Student: The target is a PemK-like protein from Eubacteriales: MITEGEIWLVNFPFEENPNQFLPRPVIVLNVDLPQILSTKVTKHDPRATDRYDTPIQYWKEANLKYPSTARVSKTVPLKLSNFIHFIGRANFNDLLKIQEMYTEFFFKHM
The starting nanobody, numbered sequentially, is: DVQLVESGGGLVQPGGSLRLSCAASESISSLGIMAWYRQGPGEQRELVAVILAYDVTLYADSVKGRFTISRDNAKNMVYLLMSNLRPEDTAVYYCNRFDFEPWGQGTQVTVSS

Predicted complex (target, then binder):
Amino acid sequence: MITEGEIWLVNFPFEENPNQFLPRPVIVLNVDLPQILSTKVTKHDPRATDRYDTPIQYWKEANLKYPSTARVSKTVPLKLSNFIHFIGRANFNDLLKIQEMYTEFFFKHM
Amino acid sequence: DVQLVESGGGLVQPGGSLRLSCAASESISSLGIMAWYRQGPGEQRELVAVILAYDVTLYADSVKGRFTISRDNAKNMVYLLMSNLRPEDTAVYYCNRFDFEPWGQGTQVTVSS
Repeated sequence: MITEGEIWLVNFPFEENPNQFLPRPVIVLNVDLPQILSTKVTKHDPRATDRYDTPIQYWKEANLKYPSTARVSKTVPLKLSNFIHFIGRANFNDLLKIQEMYTEFFFKHM
Repeated sequence: DVQLVESGGGLVQPGGSLRLSCAASESISSLGIMAWYRQGPGEQRELVAVILAYDVTLYADSVKGRFTISRDNAKNMVYLLMSNLRPEDTAVYYCNRFDFEPWGQGTQVTVSS
């Protein structure tokens, strides 16, 4: 069972060609099957050009190998078939902060 | 698929109170995002209240201090307690798993002197 706050390796769609996928870690934000709203995770620092990039402060306990960033603007609905394997679970402060940032992002682009 | 049904709307005088209910067909995760929206006559749908993980709540400026979102996971319910209602709160109110479709039928709230 996939639940909010879990971090998974998934087949993540390209923005320019959504029929193509690459393995990427994601954090699960909201589950409403068959859709699983998931935010892309990257080892790159938050970008100055995207105010919604959110650092994952407790990345070690989430079983990530590097300091990581949630790319909130890269939040997409996925299906269970996109999920490859479990990585870890986000700390409650990180999950909450990412959800708050996504709420602001969604409201601005609603 | 989770089905969401709104209820509890009605006609109320200014200054009155109502509690809206949102019944979910399945368990609502305590870590999931739930929201109330409203759409007034001739207006676009707007976000009113959000409940996040750990029951953290966010509100539109227009309703802060008057509306309270809450949930009861044991009953699969989300609530919107509205107090000190004003005519501009007149709208159809919807609950939703945030950015997912489809929208329910909503529940009409009419605030009229």

Tutor: Every structure and outcome here is computed rather than measured.

Student: What do the binder mutations G32->V and L52->F do? G32, in CDR1, grazes target E4 and N30, while L52, in CDR2, rests against target L96, Q99 and E100.

Tutor: This mutant ranks far worse, with no reliable pose. Both side chains grow, so crowding is plausible, but neither can be singled out.

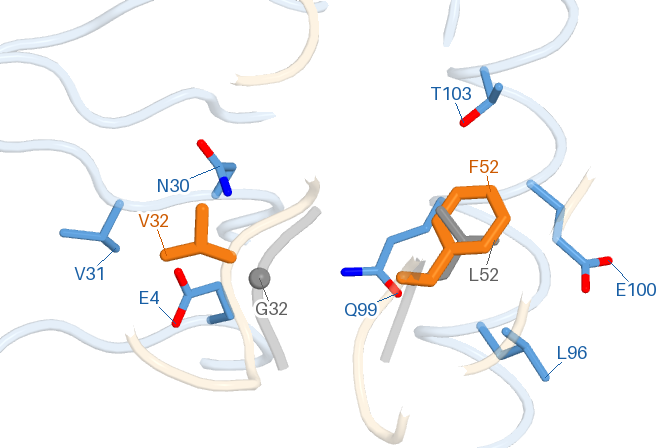
L52->F and G32->V near target E4, N30, L96, Q99 and E100, with old side chains gray, new ones orange and target residues blue. Throughout, dashed lines are the polar contacts of just the one model drawn; the text follows the consensus of the predictions, so the two can differ.

Student: What about L31->N, G32->K and I33->Q? L31 touches target E4, I33 touches N30 and Q99, and their backbones hydrogen-bond to Q99 and N30 respectively.

Tutor: Again the ranking is far worse and the pose unresolved. Three polar replacements may disrupt how CDR1 sits.

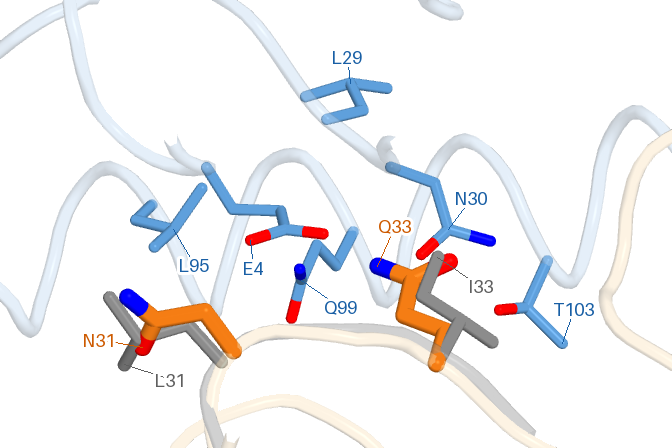
I33->Q and L31->N overlaid on the parent pose, near target E4, N30 and Q99.

Student: And L58->H with F98->L? L58 lies against target T103, and F98, in CDR3, against Y102, T103 and F106.

Tutor: The pair ranks better and becomes the parent sequence. H58 hydrogen-bonds to target E100, while L98 keeps T103 and F106 and makes a backbone hydrogen bond to Y102. Either new bond could help.

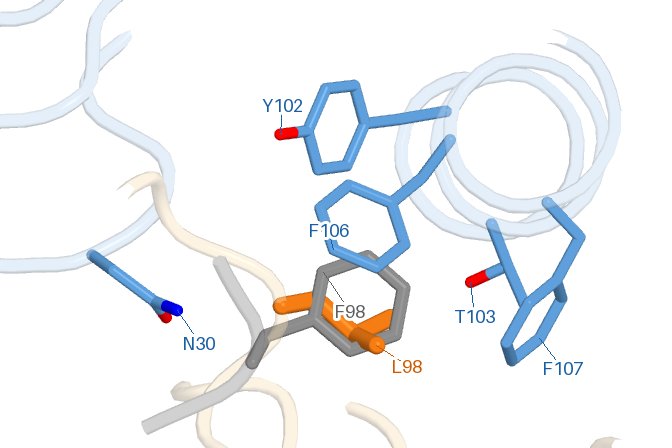
F98->L beside target Y102, T103 and F106.

Student: Suppose we take G32->A, beside target E4, L29 and N30, and H58->M, at that bond to E100?

Tutor: That ranks far better, so both carry forward. M58 trades the bond for packing against E100 and T103, suggesting the bond is dispensable. A32 makes only light contact but may stiffen the loop, and binder L31 now reaches target L95. The credit cannot be divided.

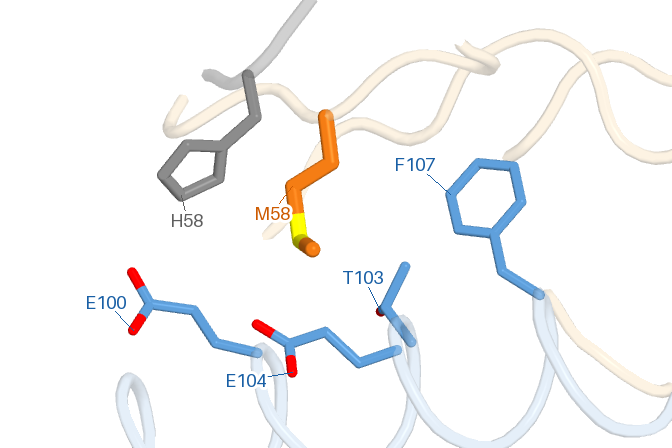
H58->M near target E100 and T103.

Student: How do L52->F, A53->D and Y54->E fare? L52 meets target L96, Q99 and E100, A53's backbone bonds to Q99, and Y54 leans on F92.

Tutor: They rank far worse. F52 adds target T103, but D53 loses the Q99 bond and E54 has no lasting contact. Acidic groups probably suit the hydrophobic patch around F92 poorly.

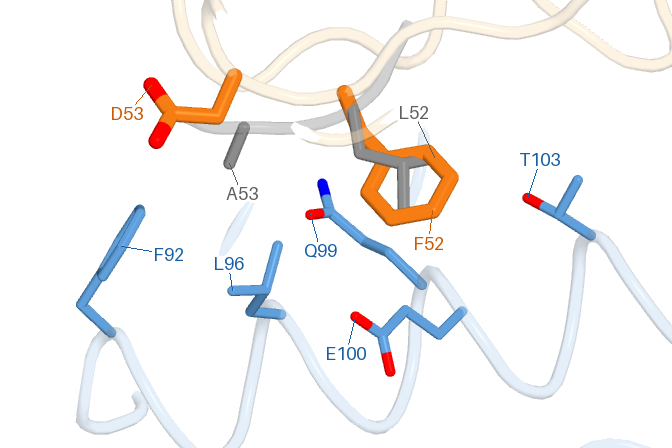
L52->F and A53->D beside target F92, L96, Q99 and T103.

Student: Consider L52->Y, at the same site, with R97->I and D99->Y. R97 bonds to target V31's backbone and forms a salt bridge with D32. D99 touches L37 and F106 and hydrogen-bonds to Y102.

Tutor: The result ranks worse. Y52 gains a hydrogen bond to target T103 and Y99 reaches P77, but the bonds to V31, D32 and Y102 vanish, as does binder M58's packing. Those losses may outweigh the gains.

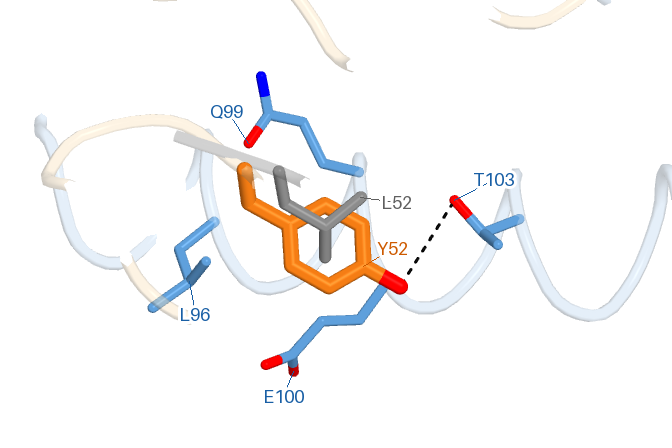
L52->Y among target L96, Q99, E100 and T103.

Student: What if R97->T, at those same bonds, comes with L98->Y? In the parent sequence, L98 contacts target Y102, T103 and F106, and its backbone now bonds to N30.

Tutor: It ranks far worse, and no dependable pose emerges. Threonine lacks arginine's reach and charge, and tyrosine's hydroxyl may be awkward to bury.

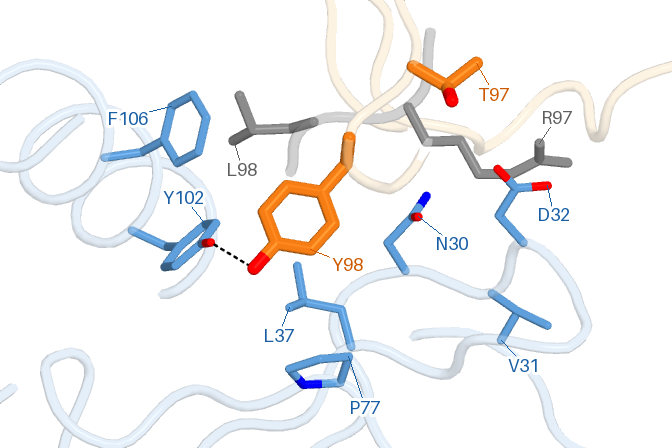
L98->Y and R97->T near target N30, V31, D32, Y102 and F106.

Student: Take A53->V, Y54->G and D99->G. The old residues bond to target Q99, lean on F92, and sit against L37, Y102 and F106, respectively.

Tutor: This one ranks better, giving a new parent sequence. V53 keeps the backbone bond and packs against target F92, L96 and Q99, perhaps compensating for the lost tyrosine. Both glycines make only faint contact, and binder R97 loses its salt bridge, so that interaction appears optional.

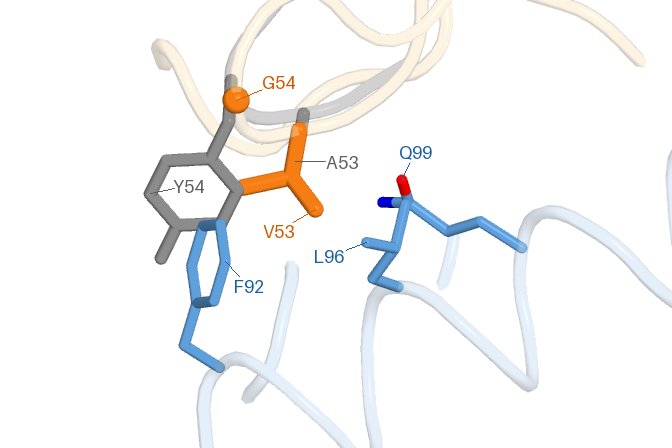
A53->V and Y54->G beside target F92, L96 and Q99.

Student: How about L31->G, V53->A and L98->F? L31 touches target E4 and L95, V53 covers F92, L96 and Q99, and L98 meets Y102, T103 and F106.

Tutor: Together they rank worse. F98 keeps the same partners, but G31 loses L95 and its backbone bond to Q99, and A53 loses L96. Thinner hydrophobic packing is a likely cause.

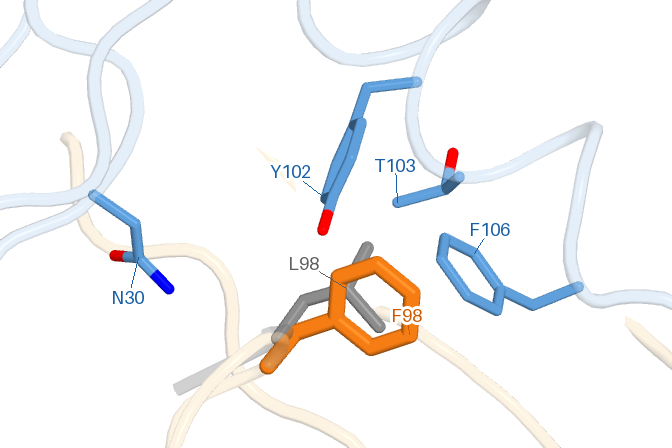
L98->F near target N30, Y102, T103 and F106.

Student: And I33->Y with R97->I? Both old residues touch target N30, I33 also meets Q99, and R97 bonds to V31's backbone.

Tutor: The mutant ranks far worse and has no trustworthy pose. An earlier mutant with I97 retained one, which casts suspicion on the bulky Y33 without isolating it.

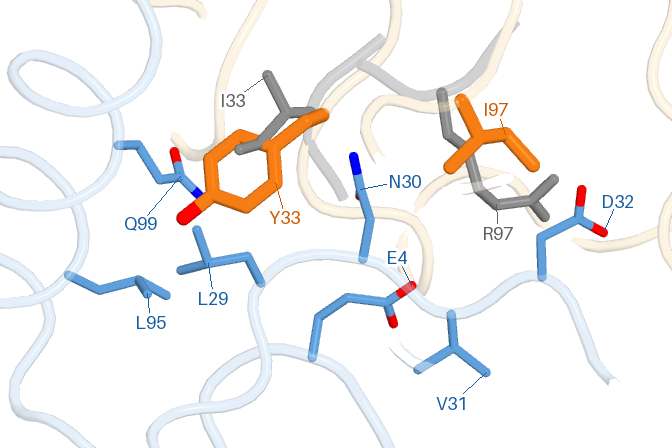
I33->Y and R97->I overlaid on the parent pose, near target N30, V31 and Q99.

Student: What comes of L52->D and F100->L? Binder L52 lies on target L96, Q99 and E100, and binder F100 on N30, D32, Q35 and L37.

Tutor: A far worse ranking. L100 keeps the same partners, whereas D52 loses L96 and puts a negative charge near target E100. Repulsion and lost packing probably both matter.

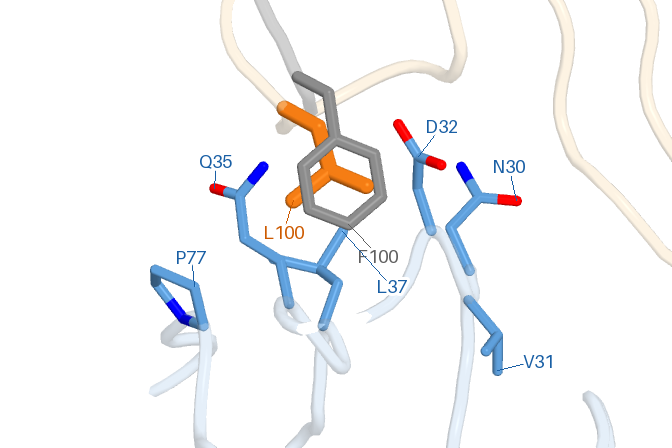
F100->L beside target N30, D32, Q35 and L37.

Student: Then I33->H and V53->I? Both old residues touch target Q99, with I33 also on N30 and V53 on F92 and L96.

Tutor: These rank far worse, without a settled pose. Histidine may fit badly, or isoleucine may overfill valine's space.

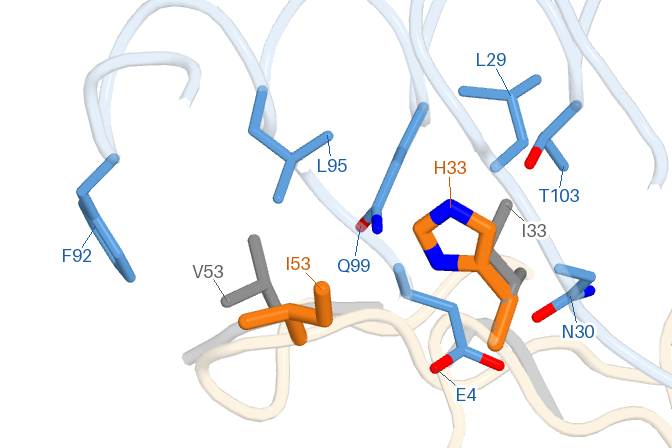
V53->I and I33->H overlaid on the parent pose, near target N30, F92 and Q99.

Student: What of S29->N, where serine just brushes target E4, plus V53->D, at the F92, L96 and Q99 patch?

Tutor: It ranks worse than the parent sequence. N29 hydrogen-bonds to E4, but D53 retains only F92 and loses the Q99 bond, as aspartate did before. This patch seems to favor a nonpolar partner.

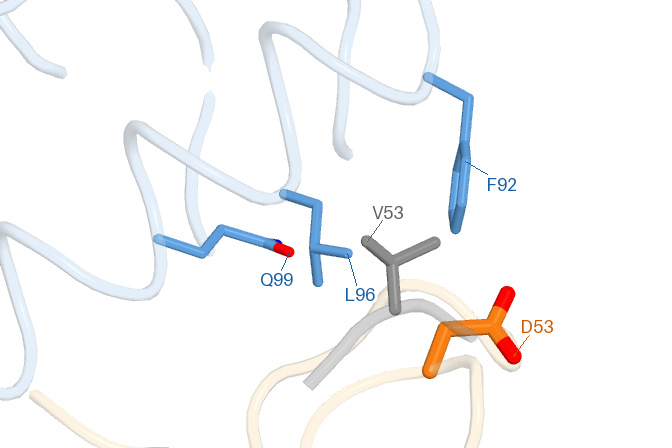
V53->D beside target F92, L96 and Q99.

Student: How about A32->P and I33->V? A32 now rests on target E4, and I33 on N30 and Q99.

Tutor: They rank far worse, leaving the pose uncertain. Proline could distort the backbone next to the N30 bond, so the milder valine change cannot be judged separately.

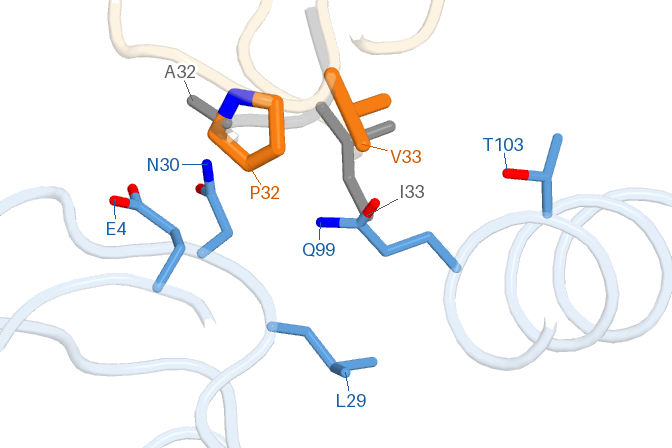
I33->V and A32->P overlaid on the parent pose, near target E4, N30 and Q99.

Student: And V50->M with R97->H? V50 touches target T103, while R97 touches N30 and bonds to V31.

Tutor: Far worse is how this pair ranks. M50 adds target F106, but H97 contacts only D32, and binder L98 loses its bond to N30. Histidine may be too short to replace arginine, or methionine may shift the fit.

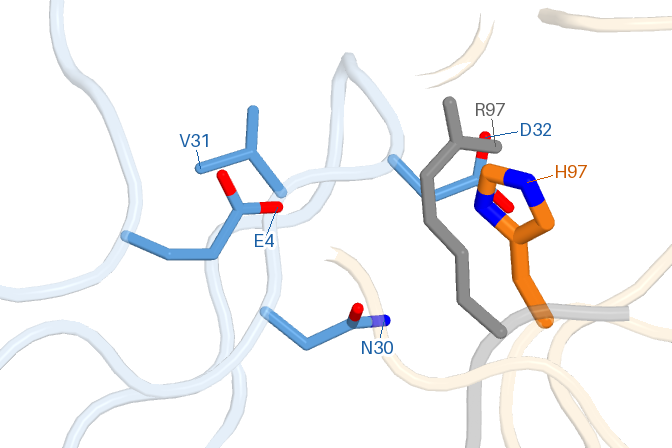
R97->H near target N30, V31 and D32.

Student: What about L31->S, G54->F and Y59->R? L31 meets target E4 and L95 and bonds to Q99, G54 skims F92, and Y59 skims F107.

Tutor: The ranking is about the same, so the parent sequence stays. S31 loses L95 but keeps the backbone bond, F54 packs against F92 and L96, and R59 remains peripheral. Gain and loss may cancel.

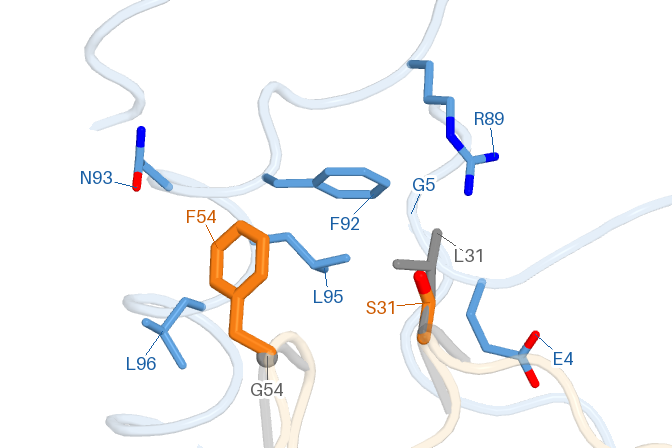
L31->S and G54->F near target E4, F92, L95 and L96.

Student: Which design is best overall?

Tutor: It carries G32->A, A53->V, Y54->G, L58->M, F98->L and D99->G, and ranks far better than the start, with a confidently predicted interface: DVQLVESGGGLVQPGGSLRLSCAASESISSLAIMAWYRQGPGEQRELVAVILVGDVTMYADSVKGRFTISRDNAKNMVYLLMSNLRPEDTAVYYCNRLGFEPWGQGTQVTVSS

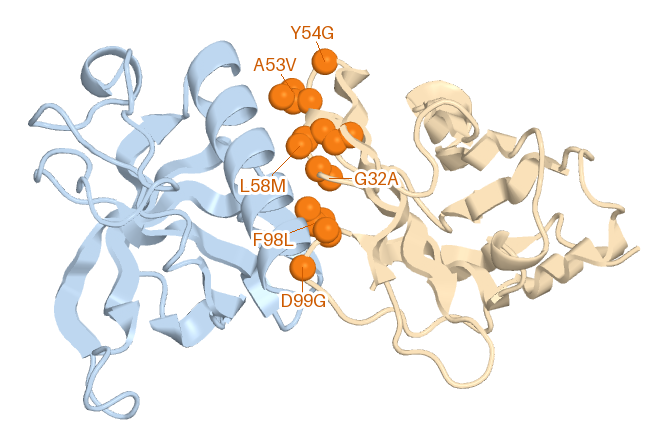
The final complex, target pale blue and binder pale orange, with side chains that differ from the start as orange spheres.

Student: So what does this target want from a binder?

Tutor: The predictions favor moderately sized nonpolar side chains along its helical surface from F92 to F107. Binder L52 and V53 cover L96 and Q99, M58 lies over E100 and T103, and L98 meets Y102, T103 and F106. Framework Y37 and L47 add packing at target F106.

They also favor a small residue at binder 32, isoleucine at 33 and arginine at 97, preserving hydrogen bonds to target N30 and V31, along with the backbone bonds from binder 31 and 53 to Q99. Binder 54 and 99 can be glycine.

The changes to avoid appear to be acids at binder 52 or 53, aromatics at 52, bulk or proline at 32, and replacements of I33 or R97. Since every mutant combines mutations, each of these preferences is an inference.